Client: The target is a TF-B3 domain-containing protein from Salicaceae.

Target sequence: MEVLMEKKLSQTDIEYRLAFPTSSLRAFPMPEGETAVYFEATDTLENEWNFRLSIRGENDRYTKPVITGDWLQFVRDKGLKVGDKIFLTREEGVNGVRYSIRAERKIFKVWANVQ

Starting nanobody sequence: EVQLVESGGGLVKPGGSLRLSCAASGFTFSDYSMAWFRQAPGKEREFVSAIESGDLTLYVDSVKGRFTISRDNAKNSLYLQMNSLRAEDTAVYYCAALSSSKPSDQDVDYWGQGTLVTVSS

Modelled complex:
């Protein structure tokens, strides 16, 4: 299992799009000339979410990847807030690559899984 | 006077089920996040599950998929359905309350007295 992203959500993440770390782009092969790829991630209740990973190219020397697609619907469905943690993970199995997404919230002094 | 009174503990075999209840009084139940904690012999009390005033539920990894927390605001009651019980679930289970107006990293406002769950062959 590979952790592609573990971060606390910002206001921009909650309201517009999820910032994605550039160091994890290698896990998503992007066809030459394309600036976006779609992937499915499964949550802890086994619901599937269709995310769009895109590179926001303001200049040729730097790109800032973001996740959109179902992201805001996922935020609303899970009731996510600023400061919640998001985890995106990748597994290679016999049937190919699978992505998983989950969230944690700090409550009663502990990080607990949001379902 | 605030009271949290747990019930439903007992002896059960591995793989069995129990349902815990916590009856609350002395505060506006719907304004509180509620939680279950547990303490095994010789160990520190640990978080198990919580349900916020808006019904969002949270679980530790070790009970995820086996335990279900719920609340009934009309009855001022908190519940924990425990399925597929294991020996390591043996503990005293405590009901806890924290006002939703407080930051989530604050100390628990009220504790119950606990109910014993024993999972043994």
């Amino acid at each position: 299992m590979e952790v592609l992203m573990e971060k606390k959500l910002s206001q921009t993440d909650i309201e517009y799009r999820l910032a994605f770390p550039t160091s994890s782009l290698r896990a998503f092969p992007m066809p030459e000339g394309e600036t976006a790829v779609y992937f499915e991630a499964t949550d802890t209740l086994e619901n599937e979410w269709n995310f769009r990973l895109s590179i926001r190219g303001e200049n040729d020397r730097y790109t800032k990847p973001v996740i959109t697609g179902d992201w805001l619907q996922f935020v609303r469905d899970k009731g996510l807030k600023v400061g919640d943690k998001i985890f995106l993970t990748r597994e290679e199995g016999v049937n190919g690559v699978r992505y998983s997404i989950r969230a944690e919230r700090k409550i009663f002094k502990v990080w607990a899984n949001v379902q | 006077e605030v009271q949290l009174v747990e019930s439903g503990g007992g002896l059960v075999k591995p793989g069995g089920s129990l349902r815990l209840s916590c009856a609350a009084s002395g505060f506006t139940f719907s304004d509180y996040s509620m939680a279950w904690f547990r303490q095994a012999p010789g160990k520190e009390r640990e978080f198990v599950s919580a349900i916020e005033s808006g019904d969002l539920t949270l679980y530790v990894d070790s009970v995820k998929g086996r335990f279900t927390i719920s609340r009934d605001n009309a009855k001022n009651s908190l519940y924990l359905q425990m399925n597929s019980l294991r020996a390591e679930d043996t503990a005293v289970y405590y009901c806890a309350a924290l006002s939703s107006s407080k930051p989530s990293d604050q100390d628990v406002d009220y504790w119950g007295q606990g109910t014993l769950v024993t999972v043994s062959s």

Consultant: All structures and effects on binding here are computed predictions, not measurements.

Client: Could p.Ala35Asp give the binder a tighter hold on the target?

Consultant: No, the predicted hold is looser. Ala35, in the binder's CDR1, rests against target Phe108, and with aspartate there the binder cannot be placed with confidence. Burying a negative charge beside a nonpolar ring is probably costly. The starting design remains our baseline, the best so far.

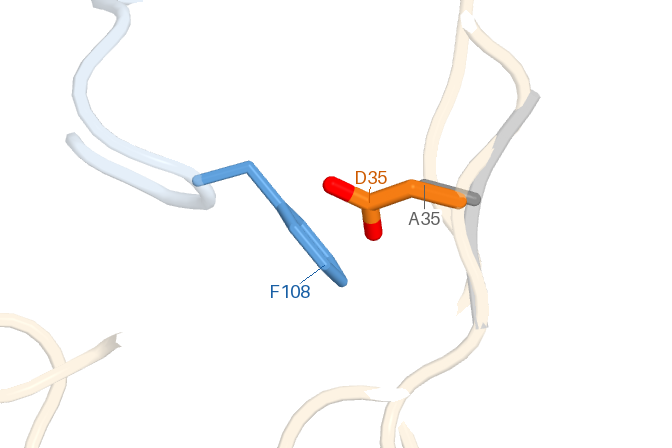
Close-up of p.Ala35Asp on the earlier pose near target Phe108, with the old side chain gray, the new one orange and target residues blue. These views use one predicted model apiece and draw its polar contacts as dashes; the text follows the consensus of the predictions, so the two can differ.

Client: Is binding to the target enhanced by the p.Glu52Trp candidate?

Consultant: No, it is predicted to be diminished. Glu52, in the binder's CDR2, forms a salt bridge with target Arg105 and touches target Ile107. Tryptophan yields no reliable pose, plausibly because it adds bulk and removes the charge that pairs with arginine.

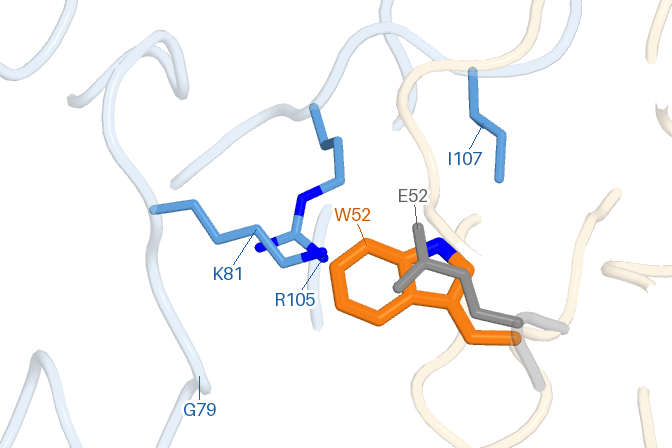
The p.Glu52Trp candidate laid onto the earlier pose, with target Gly79, Lys81, Arg105 and Ile107.

Client: True or false: with p.Leu56Tyr, the binder no longer binds as well as the baseline.

Consultant: False; it is predicted to bind far better. Leu56 in CDR2 touches target Val114, whereas tyrosine lies against target Lys78 and Gly79 and hydrogen-bonds to the backbone of target Arg76. Its ring and hydroxyl appear to anchor the loop at the end of a target helix. Elsewhere, binder Glu52 gains a salt bridge to target Lys81, while binder Ala35, Phe47 and Ala50 lose some packing. This candidate becomes the baseline.

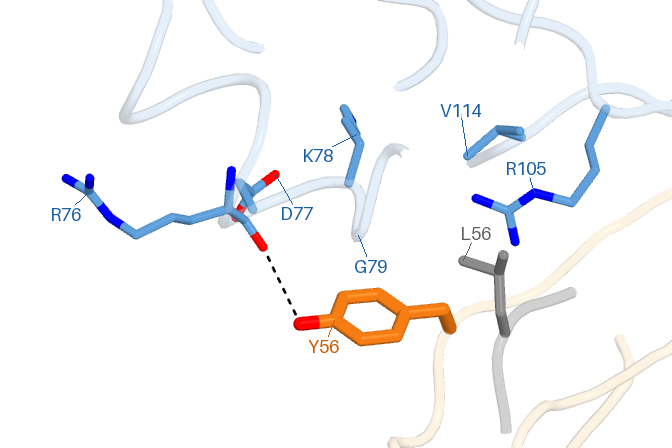
The p.Leu56Tyr mutation with target Arg76, Lys78, Gly79 and Val114.

Client: Is binding impaired by p.Tyr56Phe?

Consultant: Yes, severely, in the prediction. Phenylalanine keeps the ring but lacks the hydroxyl, and no dependable pose emerges. That suggests the hydrogen bond to the backbone of target Arg76 is central to what tyrosine contributes. Tyr56 stays.

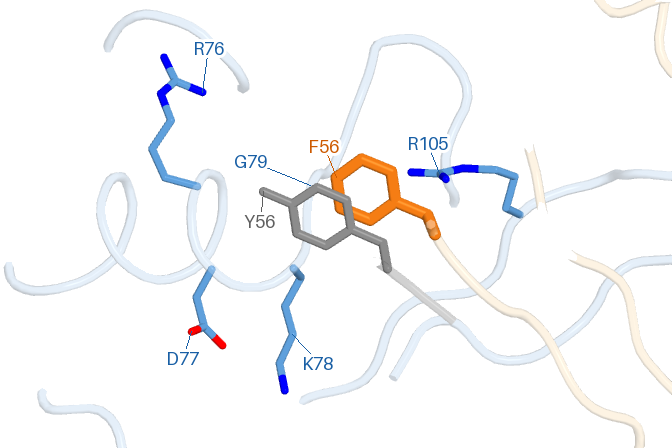
The p.Tyr56Phe mutation beside target Arg76, Asp77, Lys78 and Gly79.

Client: Could p.Leu58Trp tighten the hold?

Consultant: No, the modelled hold is far looser. Leu58 in CDR2 packs against target Arg105, Ile107 and Val114. Tryptophan also reaches target Ala112 and Asn113, but the pose shifts. Although binder Ser33, Ala35 and Ala50 now meet target Phe108, Tyr56 loses its bond to target Arg76 and its contact with Gly79, and Glu52 parts from target Lys81. The larger ring seems to buy new contacts at the expense of more valuable ones.

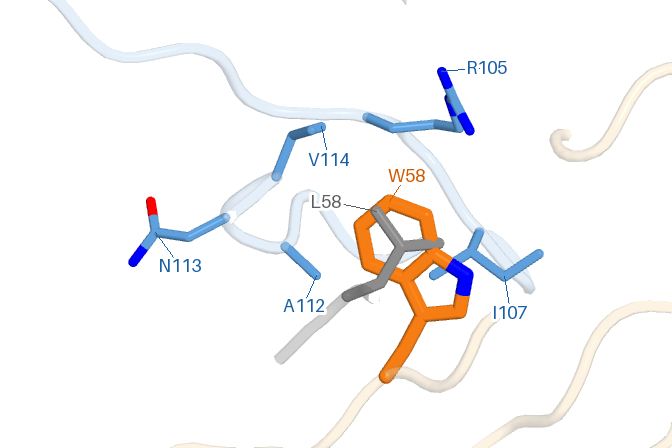
The p.Leu58Trp mutation among target Arg105, Ile107, Ala112, Asn113 and Val114.

Client: Is binding enhanced by p.Glu52Asp?

Consultant: No, computed binding is greatly diminished. The baseline's Glu52 pairs with target Lys81 and Arg105, while the aspartate candidate has no trustworthy placement. Aspartate carries the same charge but is one carbon shorter, so reach probably matters as well as charge.

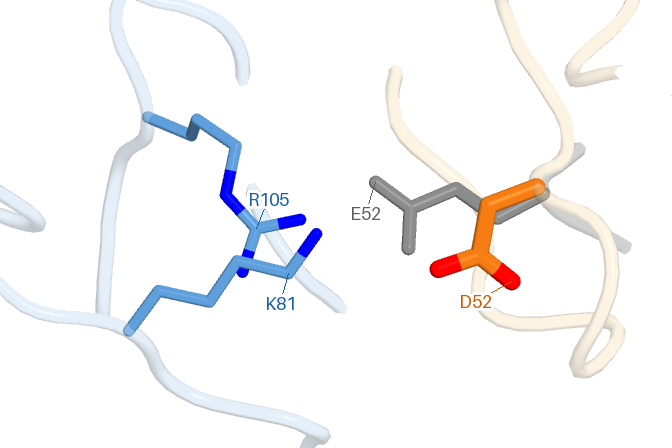
The p.Glu52Asp mutation with target Lys81 and Arg105.

Client: True or false: with p.Pro103Asn, binding falls short of the baseline.

Consultant: False; it is expected to bind better now. Neither residue at this CDR3 position makes steady contact with the target. The only new feature is binder Asp61 coming close to the similarly charged target Glu104, so the contacts do not explain the gain. Asn103 joins the baseline.

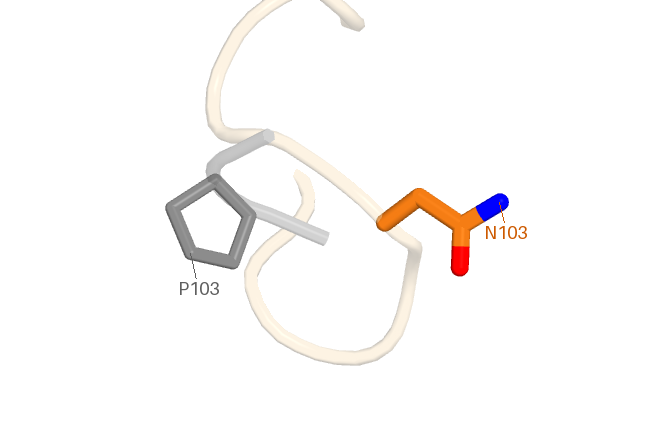
The p.Pro103Asn mutation, with the old binder laid onto the new pose and no target residue near enough to draw.

Client: Is binding impaired by p.Thr57Leu together with p.Asp105Gln?

Consultant: Not at all; it is predicted to be enhanced. In CDR2, Leu57 keeps threonine's backbone-to-backbone hydrogen bond with target Gln115 and adds packing against that residue. In CDR3, binder Asp105 only grazes target Ile107 and Phe108, and glutamine makes no lasting contact. Binder Asp61 moves clear of target Glu104, although the binder also loses Glu52's bridge to target Lys81 and a Tyr56 contact with target Asp77. The added packing may help, but neither mutation can be credited alone. Both enter the baseline.

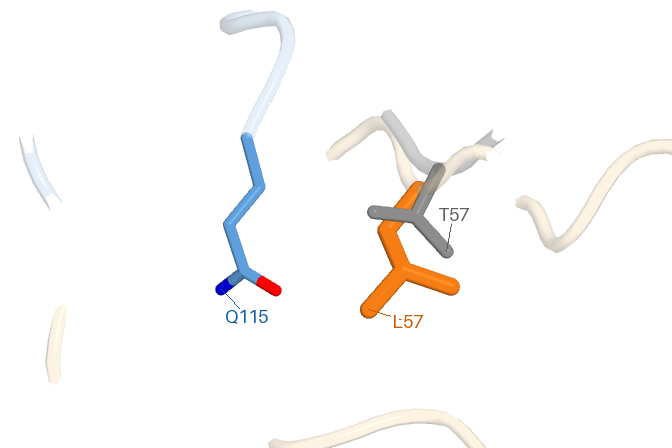
The p.Thr57Leu mutation beside target Gln115.

Client: Could p.Leu57Phe with p.Leu58Gly give a tighter hold?

Consultant: No, a much looser one is predicted. Binder Leu57 lies against target Gln115, and Leu58 against target Arg105, Ile107 and Val114. With both replaced, the pose is uncertain. Glycine removes a packing side chain and makes the backbone more flexible, while phenylalanine may crowd its site; either could be responsible.

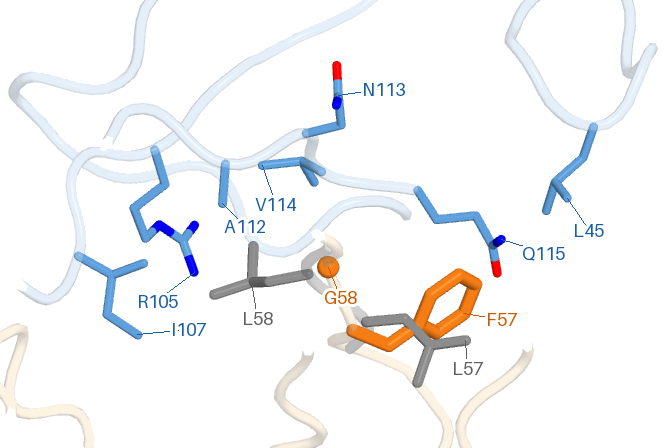
The p.Leu57Phe and p.Leu58Gly mutations on the earlier pose, with target Arg105, Ile107, Val114 and Gln115.

Client: Does p.Glu52Tyr enhance binding?

Consultant: No, predicted binding drops sharply. Tyrosine cannot reproduce the salt bridge between binder Glu52 and target Arg105, and no convincing pose appears. Taken with tryptophan and aspartate, it points to a need for a negative charge at glutamate's length.

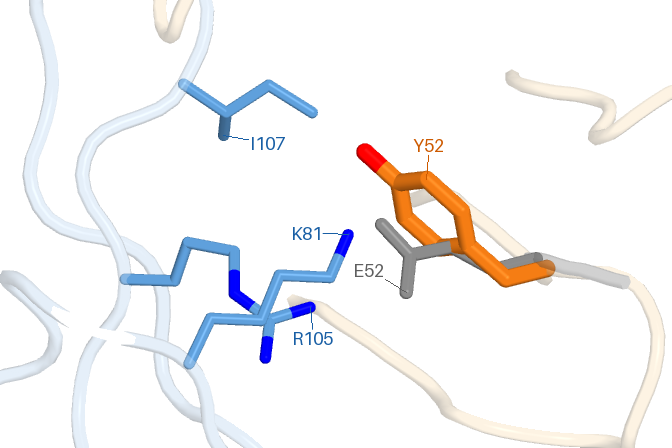
The p.Glu52Tyr candidate laid onto the earlier pose, with target Lys81, Arg105 and Ile107.

Client: True or false: with p.Gln105Gly, the binder no longer matches the baseline.

Consultant: False; it is predicted to bind about as well. Neither glutamine nor glycine at this CDR3 position engages the target steadily, so the side chain seems to matter little. Binder Glu52 regains its bridge to target Lys81 without evident benefit. The baseline keeps Gln105.

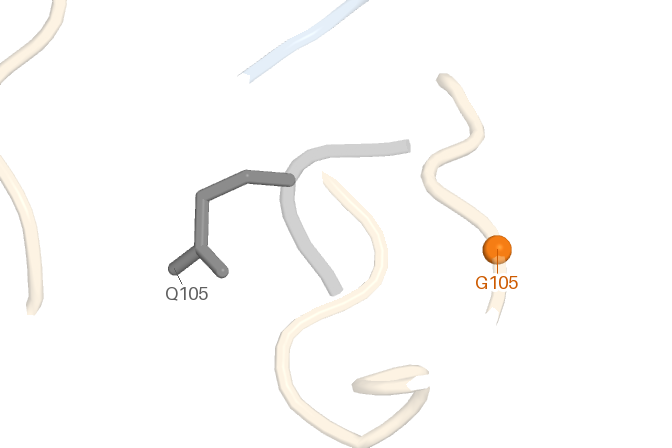
The p.Gln105Gly mutation, with the old binder laid onto the new pose and no target residue within drawing range.

Client: Is binding impaired by p.Tyr59Ser?

Consultant: Yes, modelled binding is heavily impaired. Tyr59 in CDR2 hydrogen-bonds through its backbone to target Asn113 and packs against target Asn113 and Gln115. Serine retains those bonds and adds one to Gln115, but loses the packing. The broad surface of the ring is apparently worth more than the extra bond.

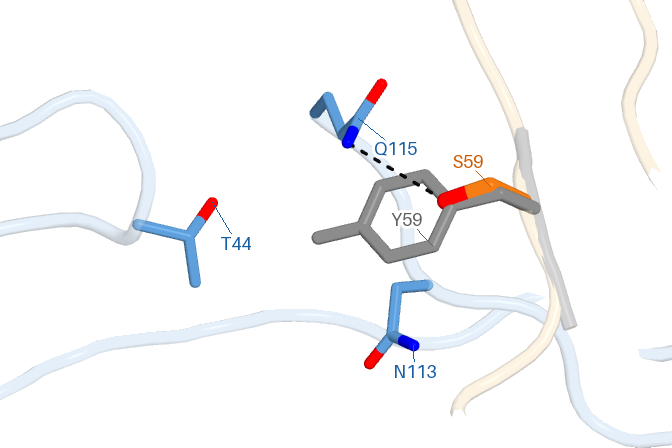
The p.Tyr59Ser mutation with target Thr44, Asn113 and Gln115.

Client: Could p.Tyr56Phe plus p.Leu98Ala strengthen the hold?

Consultant: No, the computed hold is far looser. The pair removes the hydroxyl that bonds to target Arg76 and shortens a CDR3 side chain that rests on target Phe108, leaving no reliable pose. Since p.Tyr56Phe alone is already very damaging in an earlier baseline, the effect of p.Leu98Ala remains unclear.

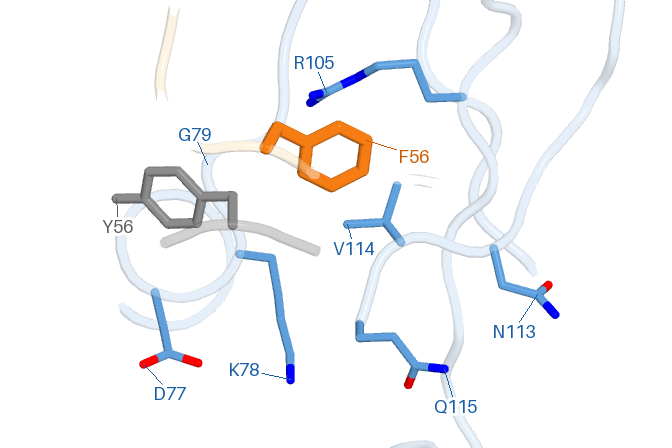
The p.Tyr56Phe mutation in this pair, with target Asp77, Lys78, Gly79 and Arg105.

Client: Is binding enhanced by the p.Tyr59Gln candidate?

Consultant: No, it is expected to be much diminished. Like serine, glutamine preserves the backbone bonds to target Asn113 and hydrogen-bonds to target Gln115, yet lacks tyrosine's packing on both. Binder Glu52 and Tyr56 regain contacts with target Lys81 and Asp77, respectively, but these do not seem to compensate.

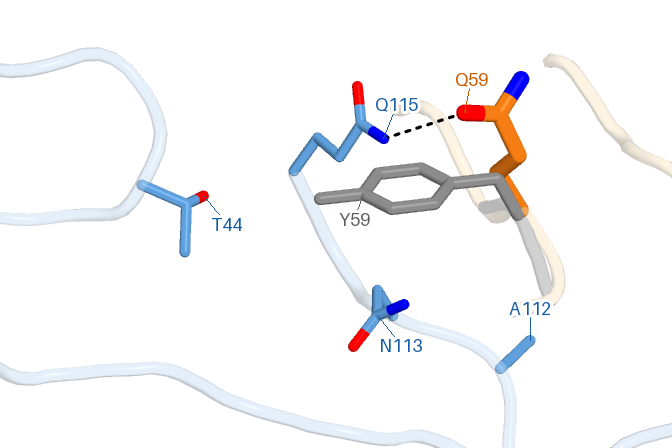
The p.Tyr59Gln mutation near target Thr44, Ala112, Asn113 and Gln115.

Client: True or false: with p.Tyr59Asn, the binder no longer binds as well as the baseline.

Consultant: True, it is predicted to bind far less well. The backbone bonds to target Asn113 survive again, but the packing against target Asn113 and Gln115 disappears, and binder Leu58 loses touch with target Ile107. Backbone pairing alone looks insufficient here.

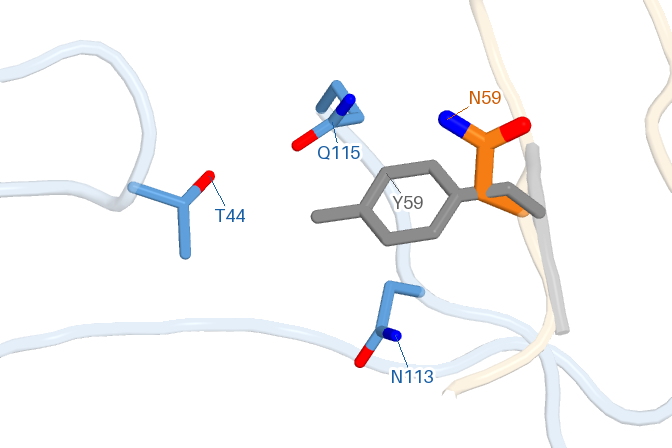
The p.Tyr59Asn mutation beside target Thr44, Asn113 and Gln115.

Client: Does p.Tyr56Leu impair binding?

Consultant: Yes, the predicted loss is large. Restoring the starting leucine exchanges the bond to target Arg76 and the packing on Lys78 and Gly79 for a contact with target Val114. Binder Lys64 also settles against target Asn113. Even with the later mutations present, the design appears to depend on Tyr56.

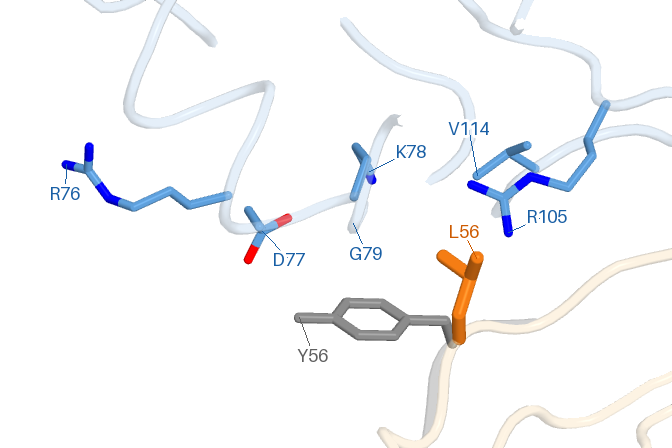
The p.Tyr56Leu mutation with target Arg76, Lys78, Gly79 and Val114.

Client: Could p.Tyr59Arg give the binder a tighter hold?

Consultant: No, the modelled hold is much looser. Arginine only brushes target Asn113 and Gln115, keeping neither tyrosine's close packing nor its backbone hydrogen bonds. A long, flexible, charged side chain is probably a poor substitute for a flat ring at this site.

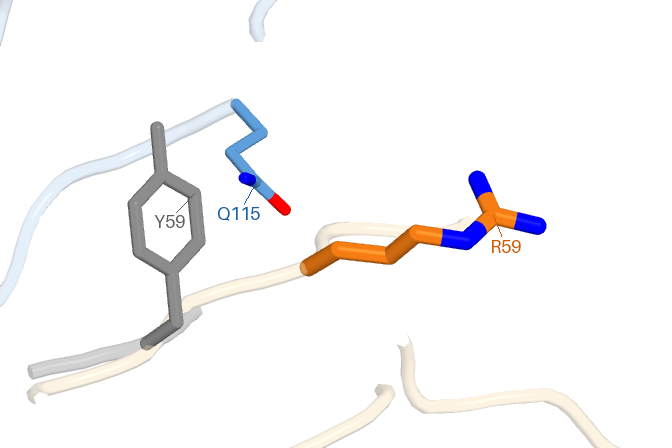
The p.Tyr59Arg mutation near target Gln115, with the old binder laid onto the new pose.

Client: Is binding enhanced by p.Tyr56Thr combined with p.Leu58Tyr?

Consultant: No, computed binding is greatly diminished, and the binder's placement is uncertain. Threonine is probably too short to reach the backbone of target Arg76 as Tyr56 does. Tyrosine at binder position 58 may also crowd target Arg105, Ile107 and Val114, where leucine fits. The two effects cannot be separated.

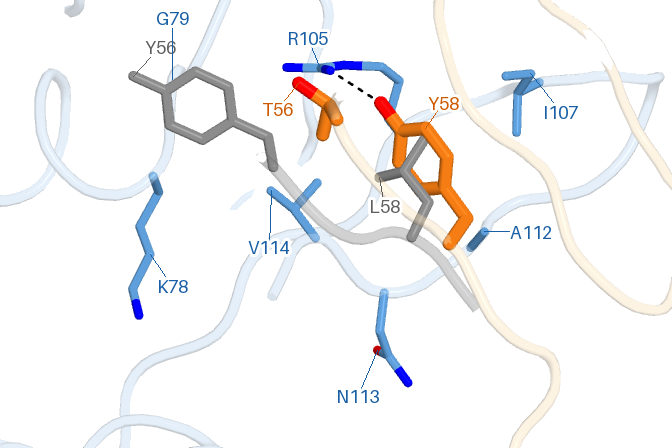
The p.Tyr56Thr and p.Leu58Tyr mutations with target Lys78, Gly79, Arg105, Ile107 and Val114.

Client: Which candidate ranks best overall?

Consultant: The one carrying p.Leu56Tyr, p.Thr57Leu, p.Pro103Asn and p.Asp105Gln. It is predicted to bind far better than the starting design, with a confidently modelled interface.

Its sequence: EVQLVESGGGLVKPGGSLRLSCAASGFTFSDYSMAWFRQAPGKEREFVSAIESGDYLLYVDSVKGRFTISRDNAKNSLYLQMNSLRAEDTAVYYCAALSSSKNSQQDVDYWGQGTLVTVSS

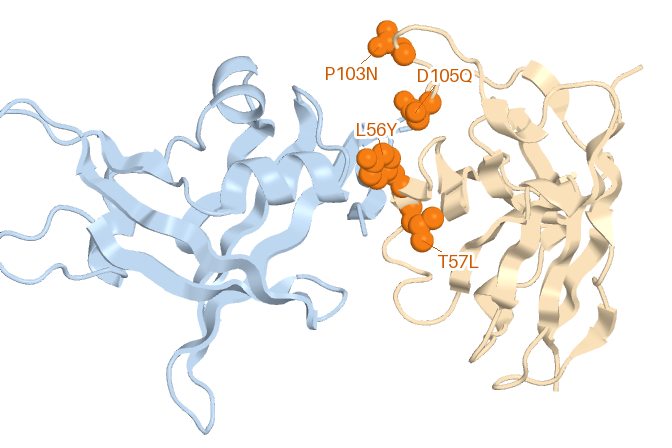
The whole final complex, with the target pale blue, the binder pale orange and side chains that differ from the start as orange spheres.

Client: What does this target want from a binder?

Consultant: The predictions favor an interface built around the binder's CDR2. Position 56 suits tyrosine, with its hydroxyl bonded to the backbone of target Arg76 and its ring against Lys78 and Gly79. Position 52 suits glutamate, which reaches target Arg105; a further bridge to target Lys81 does not track the outcome. Position 58 suits leucine, a medium-sized nonpolar residue against target Arg105, Ile107 and Val114. Binder Leu57 and Tyr59 combine backbone hydrogen bonds with packing along target Asn113 and Gln115.

Around that core, binder Phe37, Phe47, Leu98 and Val108 give target Phe108 nonpolar surroundings, while binder Gln106 bonds to its backbone and binder Asp61 to target Asn113, though no candidate isolates their contributions. The predictions also favor Asn103 in the binder, for no visible reason, and accept glutamine or glycine at its position 105.

They disfavor aspartate at binder position 35, a shorter acid or an aromatic residue at 52, loss of the tyrosine hydroxyl at 56, a bulky ring at 58, and trading the ring at 59 for a small or flexible polar side chain. Extra contacts bring no predicted gain when they cost the interactions of Tyr56 or Tyr59.